# Minibinder mutations against a YbhB/YbcL family protein

The target was a YbhB/YbcL family Raf kinase inhibitor-like protein from Actinomycetes.

Target sequence: MQLTSQALTDGEAIPLEFAEPSSGGENTIPDLAWSGAPDGTKSYALTVYDPDAPTGSGFWHWVAFDIPTSVTDIEKGGALESPAREWENDYGYKGYGGAAPPAGRTHRYIHTVHALNVEKLEVPEGATQTQARFMLMAAQIDSASITPVSSQPEED

Starting minibinder: VDREFSERAERLAKVFFAAVAEFFEQQQRQKRFIREVMRRIEEGGDSEYLRELLERLMRKMEKQAREFMELFAFFMALMREAARRNQ

Computed backbone of the complex, before any changes:
Amino acid sequence: MQLTSQALTDGEAIPLEFAEPSSGGENTIPDLAWSGAPDGTKSYALTVYDPDAPTGSGFWHWVAFDIPTSVTDIEKGGALESPAREWENDYGYKGYGGAAPPAGRTHRYIHTVHALNVEKLEVPEGATQTQARFMLMAAQIDSASITPVSSQPEED
Amino acid sequence: VDREFSERAERLAKVFFAAVAEFFEQQQRQKRFIREVMRRIEEGGDSEYLRELLERLMRKMEKQAREFMELFAFFMALMREAARRNQ
Repeated sequence: MQLTSQALTDGEAIPLEFAEPSSGGENTIPDLAWSGAPDGTKSYALTVYDPDAPTGSGFWHWVAFDIPTSVTDIEKGGALESPAREWENDYGYKGYGGAAPPAGRTHRYIHTVHALNVEKLEVPEGATQTQARFMLMAAQIDSASITPVSSQPEED
Repeated sequence: VDREFSERAERLAKVFFAAVAEFFEQQQRQKRFIREVMRRIEEGGDSEYLRELLERLMRKMEKQAREFMELFAFFMALMREAARRNQ
């Protein structure tokens, strides 16, 4: 399975337009395209995860799932449409939230596409992000990631 | 016991125990952050800033514990339904 982007490259800086507004960005979803899903794939999920956030538990920037197999890309600034669902991110709202690393730090932002063996996850209305991610992991049969980074200048 | 159902139950349990391990690791890291902030307060650091930071860390730790308890209840309900279907 492969995940690619025109805007994002492993180990390279995330362009500012995709960052969170408090970091000077526009909160724009980057372009993403994926291919090579295994037999048995019935839907996709997309996540963006910062493992380096100094919280002890990282920071989930995006949790989306129930993406139909007919959908294999998202344009820059695009949106996921029904039946895809977006769950609460760690900023406290549904959808994508851009990178916002603390001053003087470089964080990884792991963008992952997940191939799932169900068409729709059994995530009931009102479920927590933790329950959603649990069901996502239980249904995953393959994944691919790209891991750009983001930094903020040190402040004194 | 239906083979497909048994394999799904085993997969759910495997993922759940991984989540349990992750939760314990997160709690240990959060406790270390909290201890460090408390140590800075004791050493006469900016107590207003450090107190606010401590409150945020404690709220996050509490939120994560609540979400884990809800995950545990959710997992137990899935396992009880599994047992009911296999009577």

All structures and outcomes described here were predicted by computation, and none was measured in an experiment.

## F16I

The first design replaced F16, on the binder's first helix, with isoleucine. The phenylalanine had rested against target F134. Under F16I, predicted binding to the target was far worse, and the mutation was dropped.

The variant could not be placed reliably on the target, so its contacts were unknown. Isoleucine is hydrophobic but smaller and branched close to the backbone, and it probably could not reproduce the fit of one aromatic ring against another.

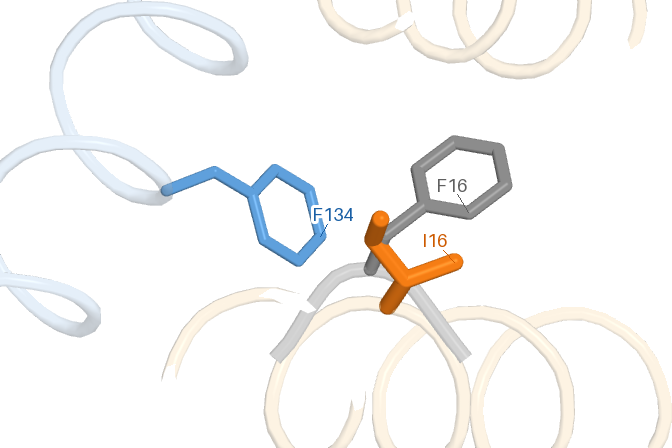
F16I beside target F134, with the old side chain in gray, the new one in orange and target residues in blue, as in all the close-ups. Throughout, dashed lines are the polar contacts of just the one model drawn; only those that persist from model to model count as bonds in the text.

## K60F

Binder K60, on the second helix, lay against T55 in a target loop. Given K60F, the variant was expected to roughly equal the best design so far in binding the target, and the lysine was retained.

F60 kept the contact with T55 and also reached target D90. Elsewhere on the binder, K63 formed a salt bridge with D90, Q30 leaned on T55, and E67 gained a hydrogen bond to the backbone of target T130. These additions brought no net benefit, perhaps because a nonpolar ring is an indifferent neighbor for an aspartate.

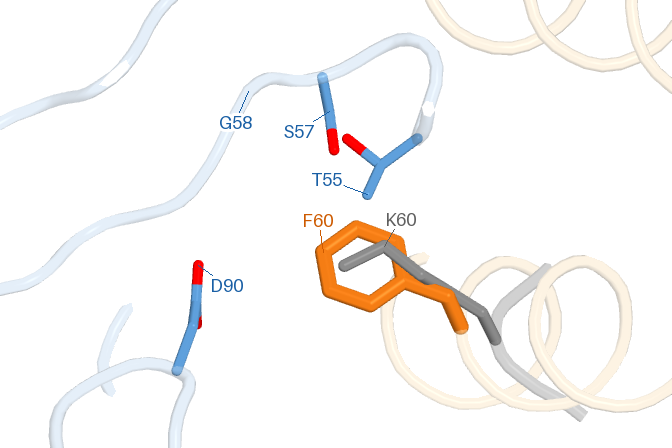
K60F with target T55, S57, G58 and D90.

## R8V

Binder R8, near the start of the first helix, formed a salt bridge with target E122. Modeling suggested that, upon mutation to valine, the binder lost affinity for the target. R8V was not carried forward.

No dependable binding arrangement emerged. Valine is short and uncharged, so the likely cause was the loss of the charge pair with E122.

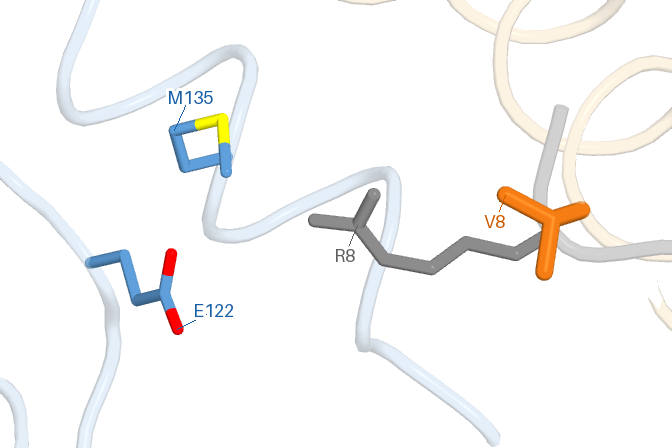
R8V with target E122 and M135.

## F74Y

This design added a hydroxyl to binder F74, a second-helix residue in contact with target P124, Q131, F134 and M135. The model's output for F74Y was essentially unaltered binding, and the best design so far stayed as it was.

Y74 held on to Q131, F134 and M135 but no longer met P124. Binder L71 lost touch with target Q131, while binder E67 settled against target T130 and hydrogen-bonded to its backbone. The preserved ring apparently did most of the work at this position.

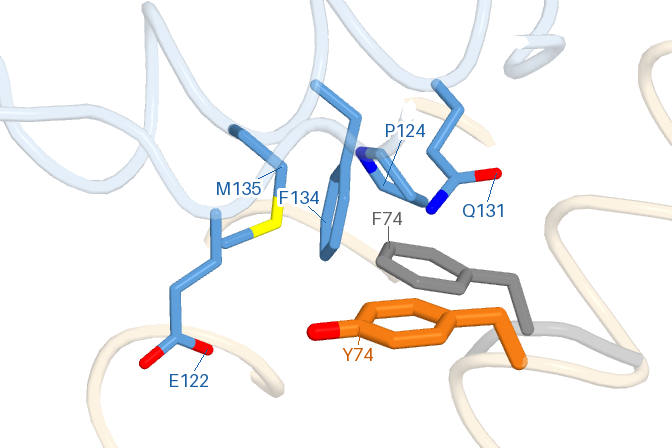
F74Y with target E122, P124, Q131, F134 and M135.

## L71K

Binder L71, on the second helix, sat against T130, Q131 and F134 of a target helix. Mutating it to lysine was a large predicted loss for binding, and the leucine stayed.

The modeled complex was too uncertain to supply contacts. Lysine would bring a positive charge into a spot beside an aromatic ring, where none of the leucine's partners could neutralize it. Burying that charge and giving up the leucine's compact shape were probably both costly.

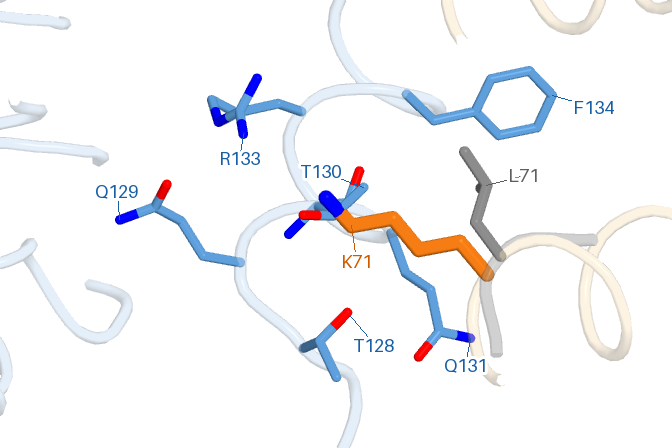
L71K, with the variant laid onto the earlier design's pose, among target T128, Q129, T130, Q131, R133 and F134.

## L78V

Farther along the second helix, binder L78 only grazed target F134 and M135. Under L78V, computed binding was far worse, and the mutation was discarded.

There was no trustworthy placement of this variant, and the leucine's light contacts did not explain so large an effect. It may have supported neighboring binder side chains or sealed the edge of the hydrophobic patch. Valine is shorter and also less favorable in a helix.

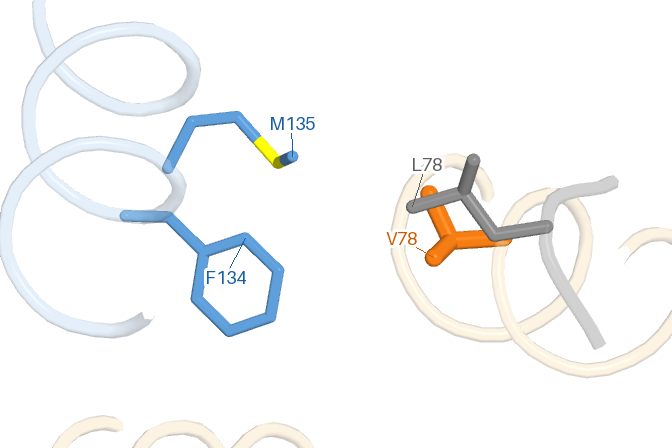
L78V with target F134 and M135.

## F75L

Binder F75, also on the second helix, made only marginal contact with target F134. Given F75L, the variant was expected to fall far short of the best design so far in binding the target, so the phenylalanine was kept.

The prediction did not settle on a credible complex. Direct contact again offered little explanation. One possibility was that the aromatic ring braced the binder's own helices and the side chains facing F134, a job the smaller leucine could not do.

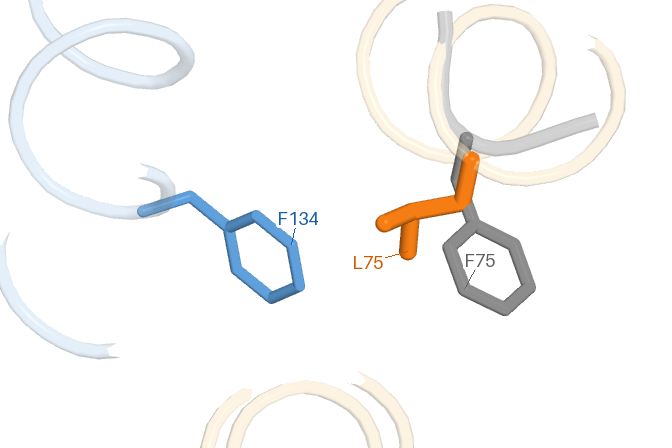
F75L beside target F134.

## R8Y

The next design put tyrosine in place of binder R8, the salt-bridge partner of target E122. Modeling suggested that the binder lost affinity upon this mutation, and it was set aside.

As with valine, the way the variant bound remained unresolved. Tyrosine is large and can donate a hydrogen bond, but it has no positive charge. The two results together suggested that this position needed the arginine's charge and reach, and that bulk was no substitute.

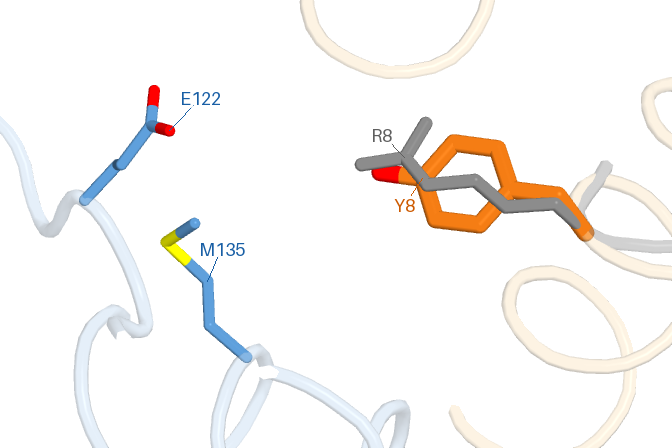
R8Y with target E122 and M135.

## R29Y

Binder R29, on the first helix, lay against G56 in a target loop and hydrogen-bonded to its backbone. The model's output for R29Y was severely impaired binding, and the mutation was not adopted.

No new contacts could be assigned with confidence. Glycine leaves its backbone exposed, and a long, flexible arginine is well suited to reaching a carbonyl there. The stiffer tyrosine probably could not make the same bond or fit as closely against the loop.

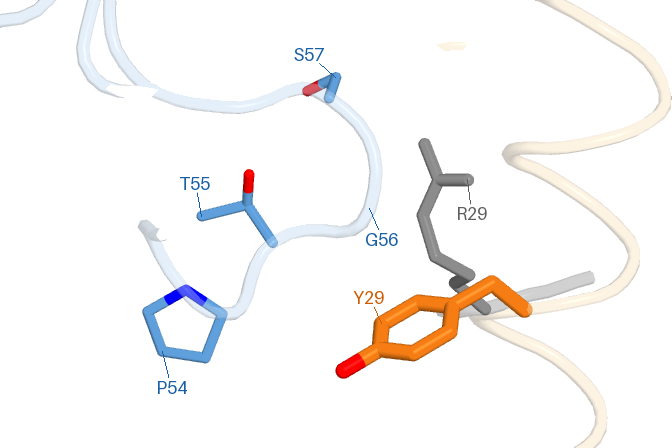
R29Y with target P54, T55, G56 and S57.

## Q26N

This mutation shortened binder Q26 by one methylene while keeping its amide. The glutamine, on the first helix, had touched target G56 and S57. Q26N was a predicted gain for binding, and the variant became the best design so far.

N26 contacted S57 alone, and no new interaction accounted for the improvement. The shorter side chain may have fitted more easily beside the loop, or had less flexibility to lose on binding.

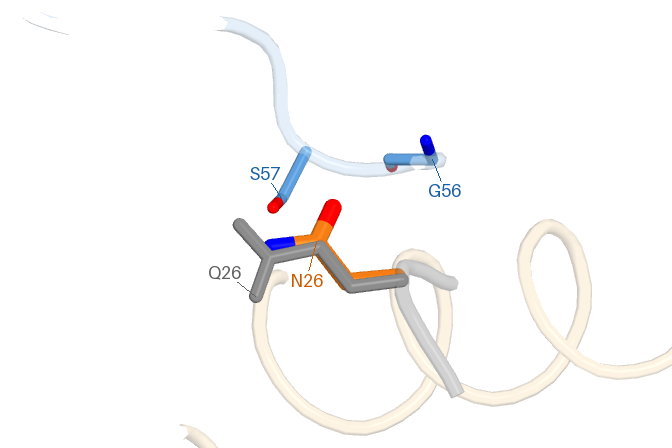
Q26N with target G56 and S57.

## E70A

Binder E70, on the second helix, brushed target T128 and Q131. Under E70A, made on top of Q26N, predicted binding was better. The best design so far now carried both mutations.

A70 remained in faint contact with the same two residues, and nearby binder E67 gained a hydrogen bond to the backbone of target T130. That bond had also appeared in designs with unchanged predicted binding, so it was unlikely to be the whole reason. Alanine favors helices, and it removed a charge that had no salt-bridge partner on the target. Either could have helped.

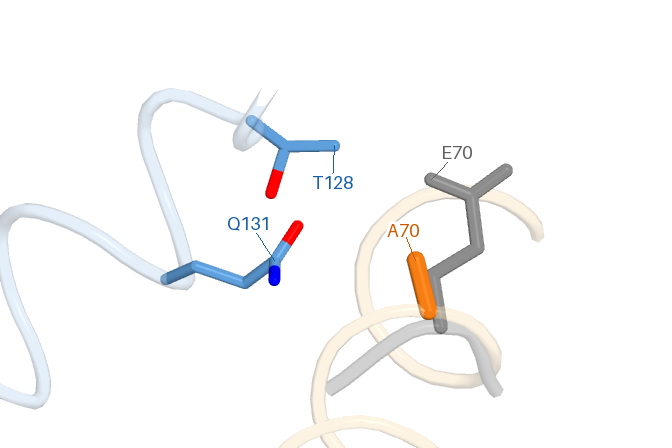
E70A with target T128 and Q131.

## K60Y

In the best design so far, binder K60 touched target T55 and now also formed a salt bridge with target D90. Given K60Y, the variant was expected to fall short of that design in binding the target, and the lysine was again retained.

Y60 contacted only T55. Binder K63 took over the pairing with D90, and binder F74 lost its contact with target P124. The earlier, neutral K60F had been compared with a design lacking the K60 salt bridge, so the lysine may have had more to lose this time. The difference between the two rings could also have mattered.

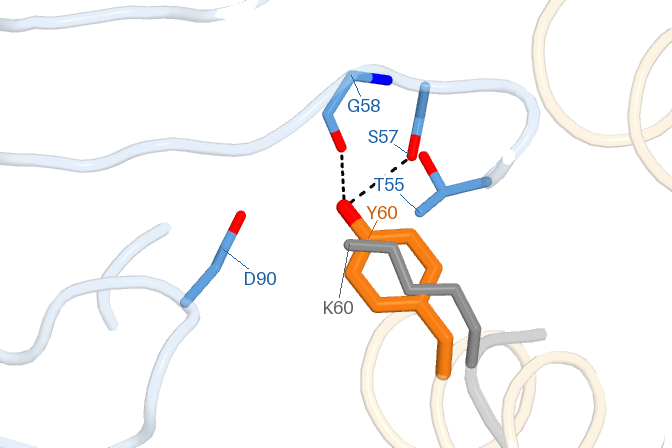
K60Y with target T55, S57, G58 and D90.

## A19F

Binder A19, on the first helix, had no consistent contact with the target. Modeling suggested that, upon mutation to phenylalanine, the binder gained affinity. A19F joined Q26N and E70A in the best design so far.

F19 nestled against target T130, R133, F134 and M137. At the target loop, binder Q30 gained contact with G56, binder L57 reached T55, and binder K60 hydrogen-bonded to the backbone of G58. The ring probably filled space that alanine had left empty, extending the hydrophobic cluster around F134.

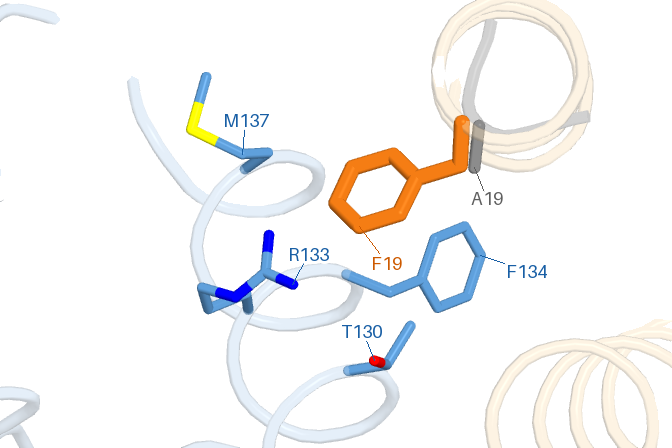
A19F with target T130, R133, F134 and M137.

## L57V

Binder L57, on the second helix, rested on target T55. The model's output for L57V was about the same binding as before, and the mutation was not carried forward.

V57 still touched T55. Binder K60 gained hydrogen bonds to target T55 and S57 but gave up its salt bridge with target D90. A smaller hydrophobic side chain seemed sufficient here, and the changes around K60 may have offset one another.

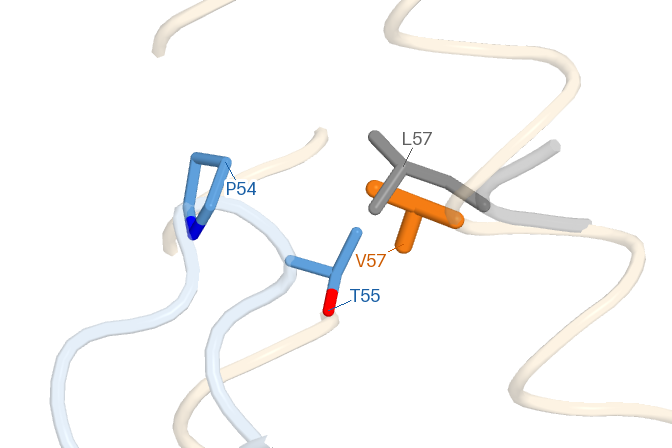
L57V with target P54 and T55.

## F75Y

This design replaced binder F75, which lay just within reach of target F134, with tyrosine. F75Y was predicted to be roughly binding-neutral, and the best design so far was unchanged.

Y75 made the same light contact with F134. Set beside the large predicted loss with leucine, this suggested that the size or flat shape of the ring mattered, while an added hydroxyl could be accommodated.

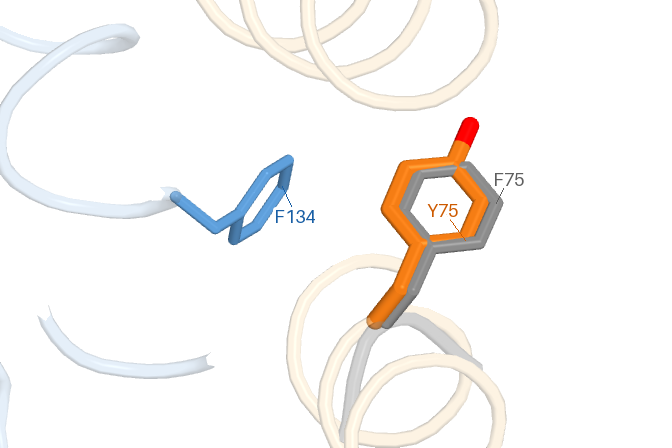
F75Y beside target F134.

## The final design

The best design overall carried A19F, Q26N and E70A. It was predicted to bind far better than the starting design, and its interface was modeled with confidence.

Final sequence: VDREFSERAERLAKVFFAFVAEFFENQQRQKRFIREVMRRIEEGGDSEYLRELLERLMRKMEKQAREFMALFAFFMALMREAARRNQ

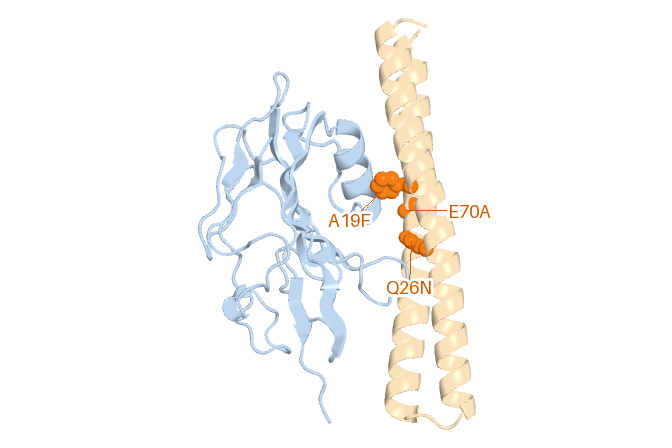
The whole final complex, with the target in pale blue, the binder in pale orange and the side chains that differ from the start as orange spheres.

## What the target wants from a binder

The predictions favored a well-filled hydrophobic surface around target F134, supplied by binder L12, V15, F16, F19, L71 and F74. They supported phenylalanine at binder positions 16 and 19, leucine at 71, and either phenylalanine or tyrosine at 74. An aromatic ring at 75 and leucine at 78 also mattered despite little direct contact. The changes to avoid were smaller side chains at 16, 75 or 78 and a lysine at 71.

At the target loop from P54 to G58, the models favored polar side chains able to bond to the backbone, with some nonpolar support. Binder R29, Q30 and K60 made those bonds, Q64 bonded to target S57, and F33 and L57 lay against the loop. Asparagine was preferred to glutamine at binder position 26, valine was tolerated at 57, and tyrosine was strongly disfavored at 29.

Around these patches, the predictions favored positive charges facing the target's acidic residues: binder R8 with E122, K60 with D90, and K63 with E88. Neither uncharged replacement matched R8, and aromatic rings at binder position 60 brought no predicted gain. Binder E67 hydrogen-bonded to target T130, although it sat close to the like charge of target E88. At binder position 70, where glutamate had no charged partner on the target, alanine was preferred. Binder positions 12, 15, 30, 33, 63, 64 and 67 were never mutated, so their roles rested on modeled contacts alone.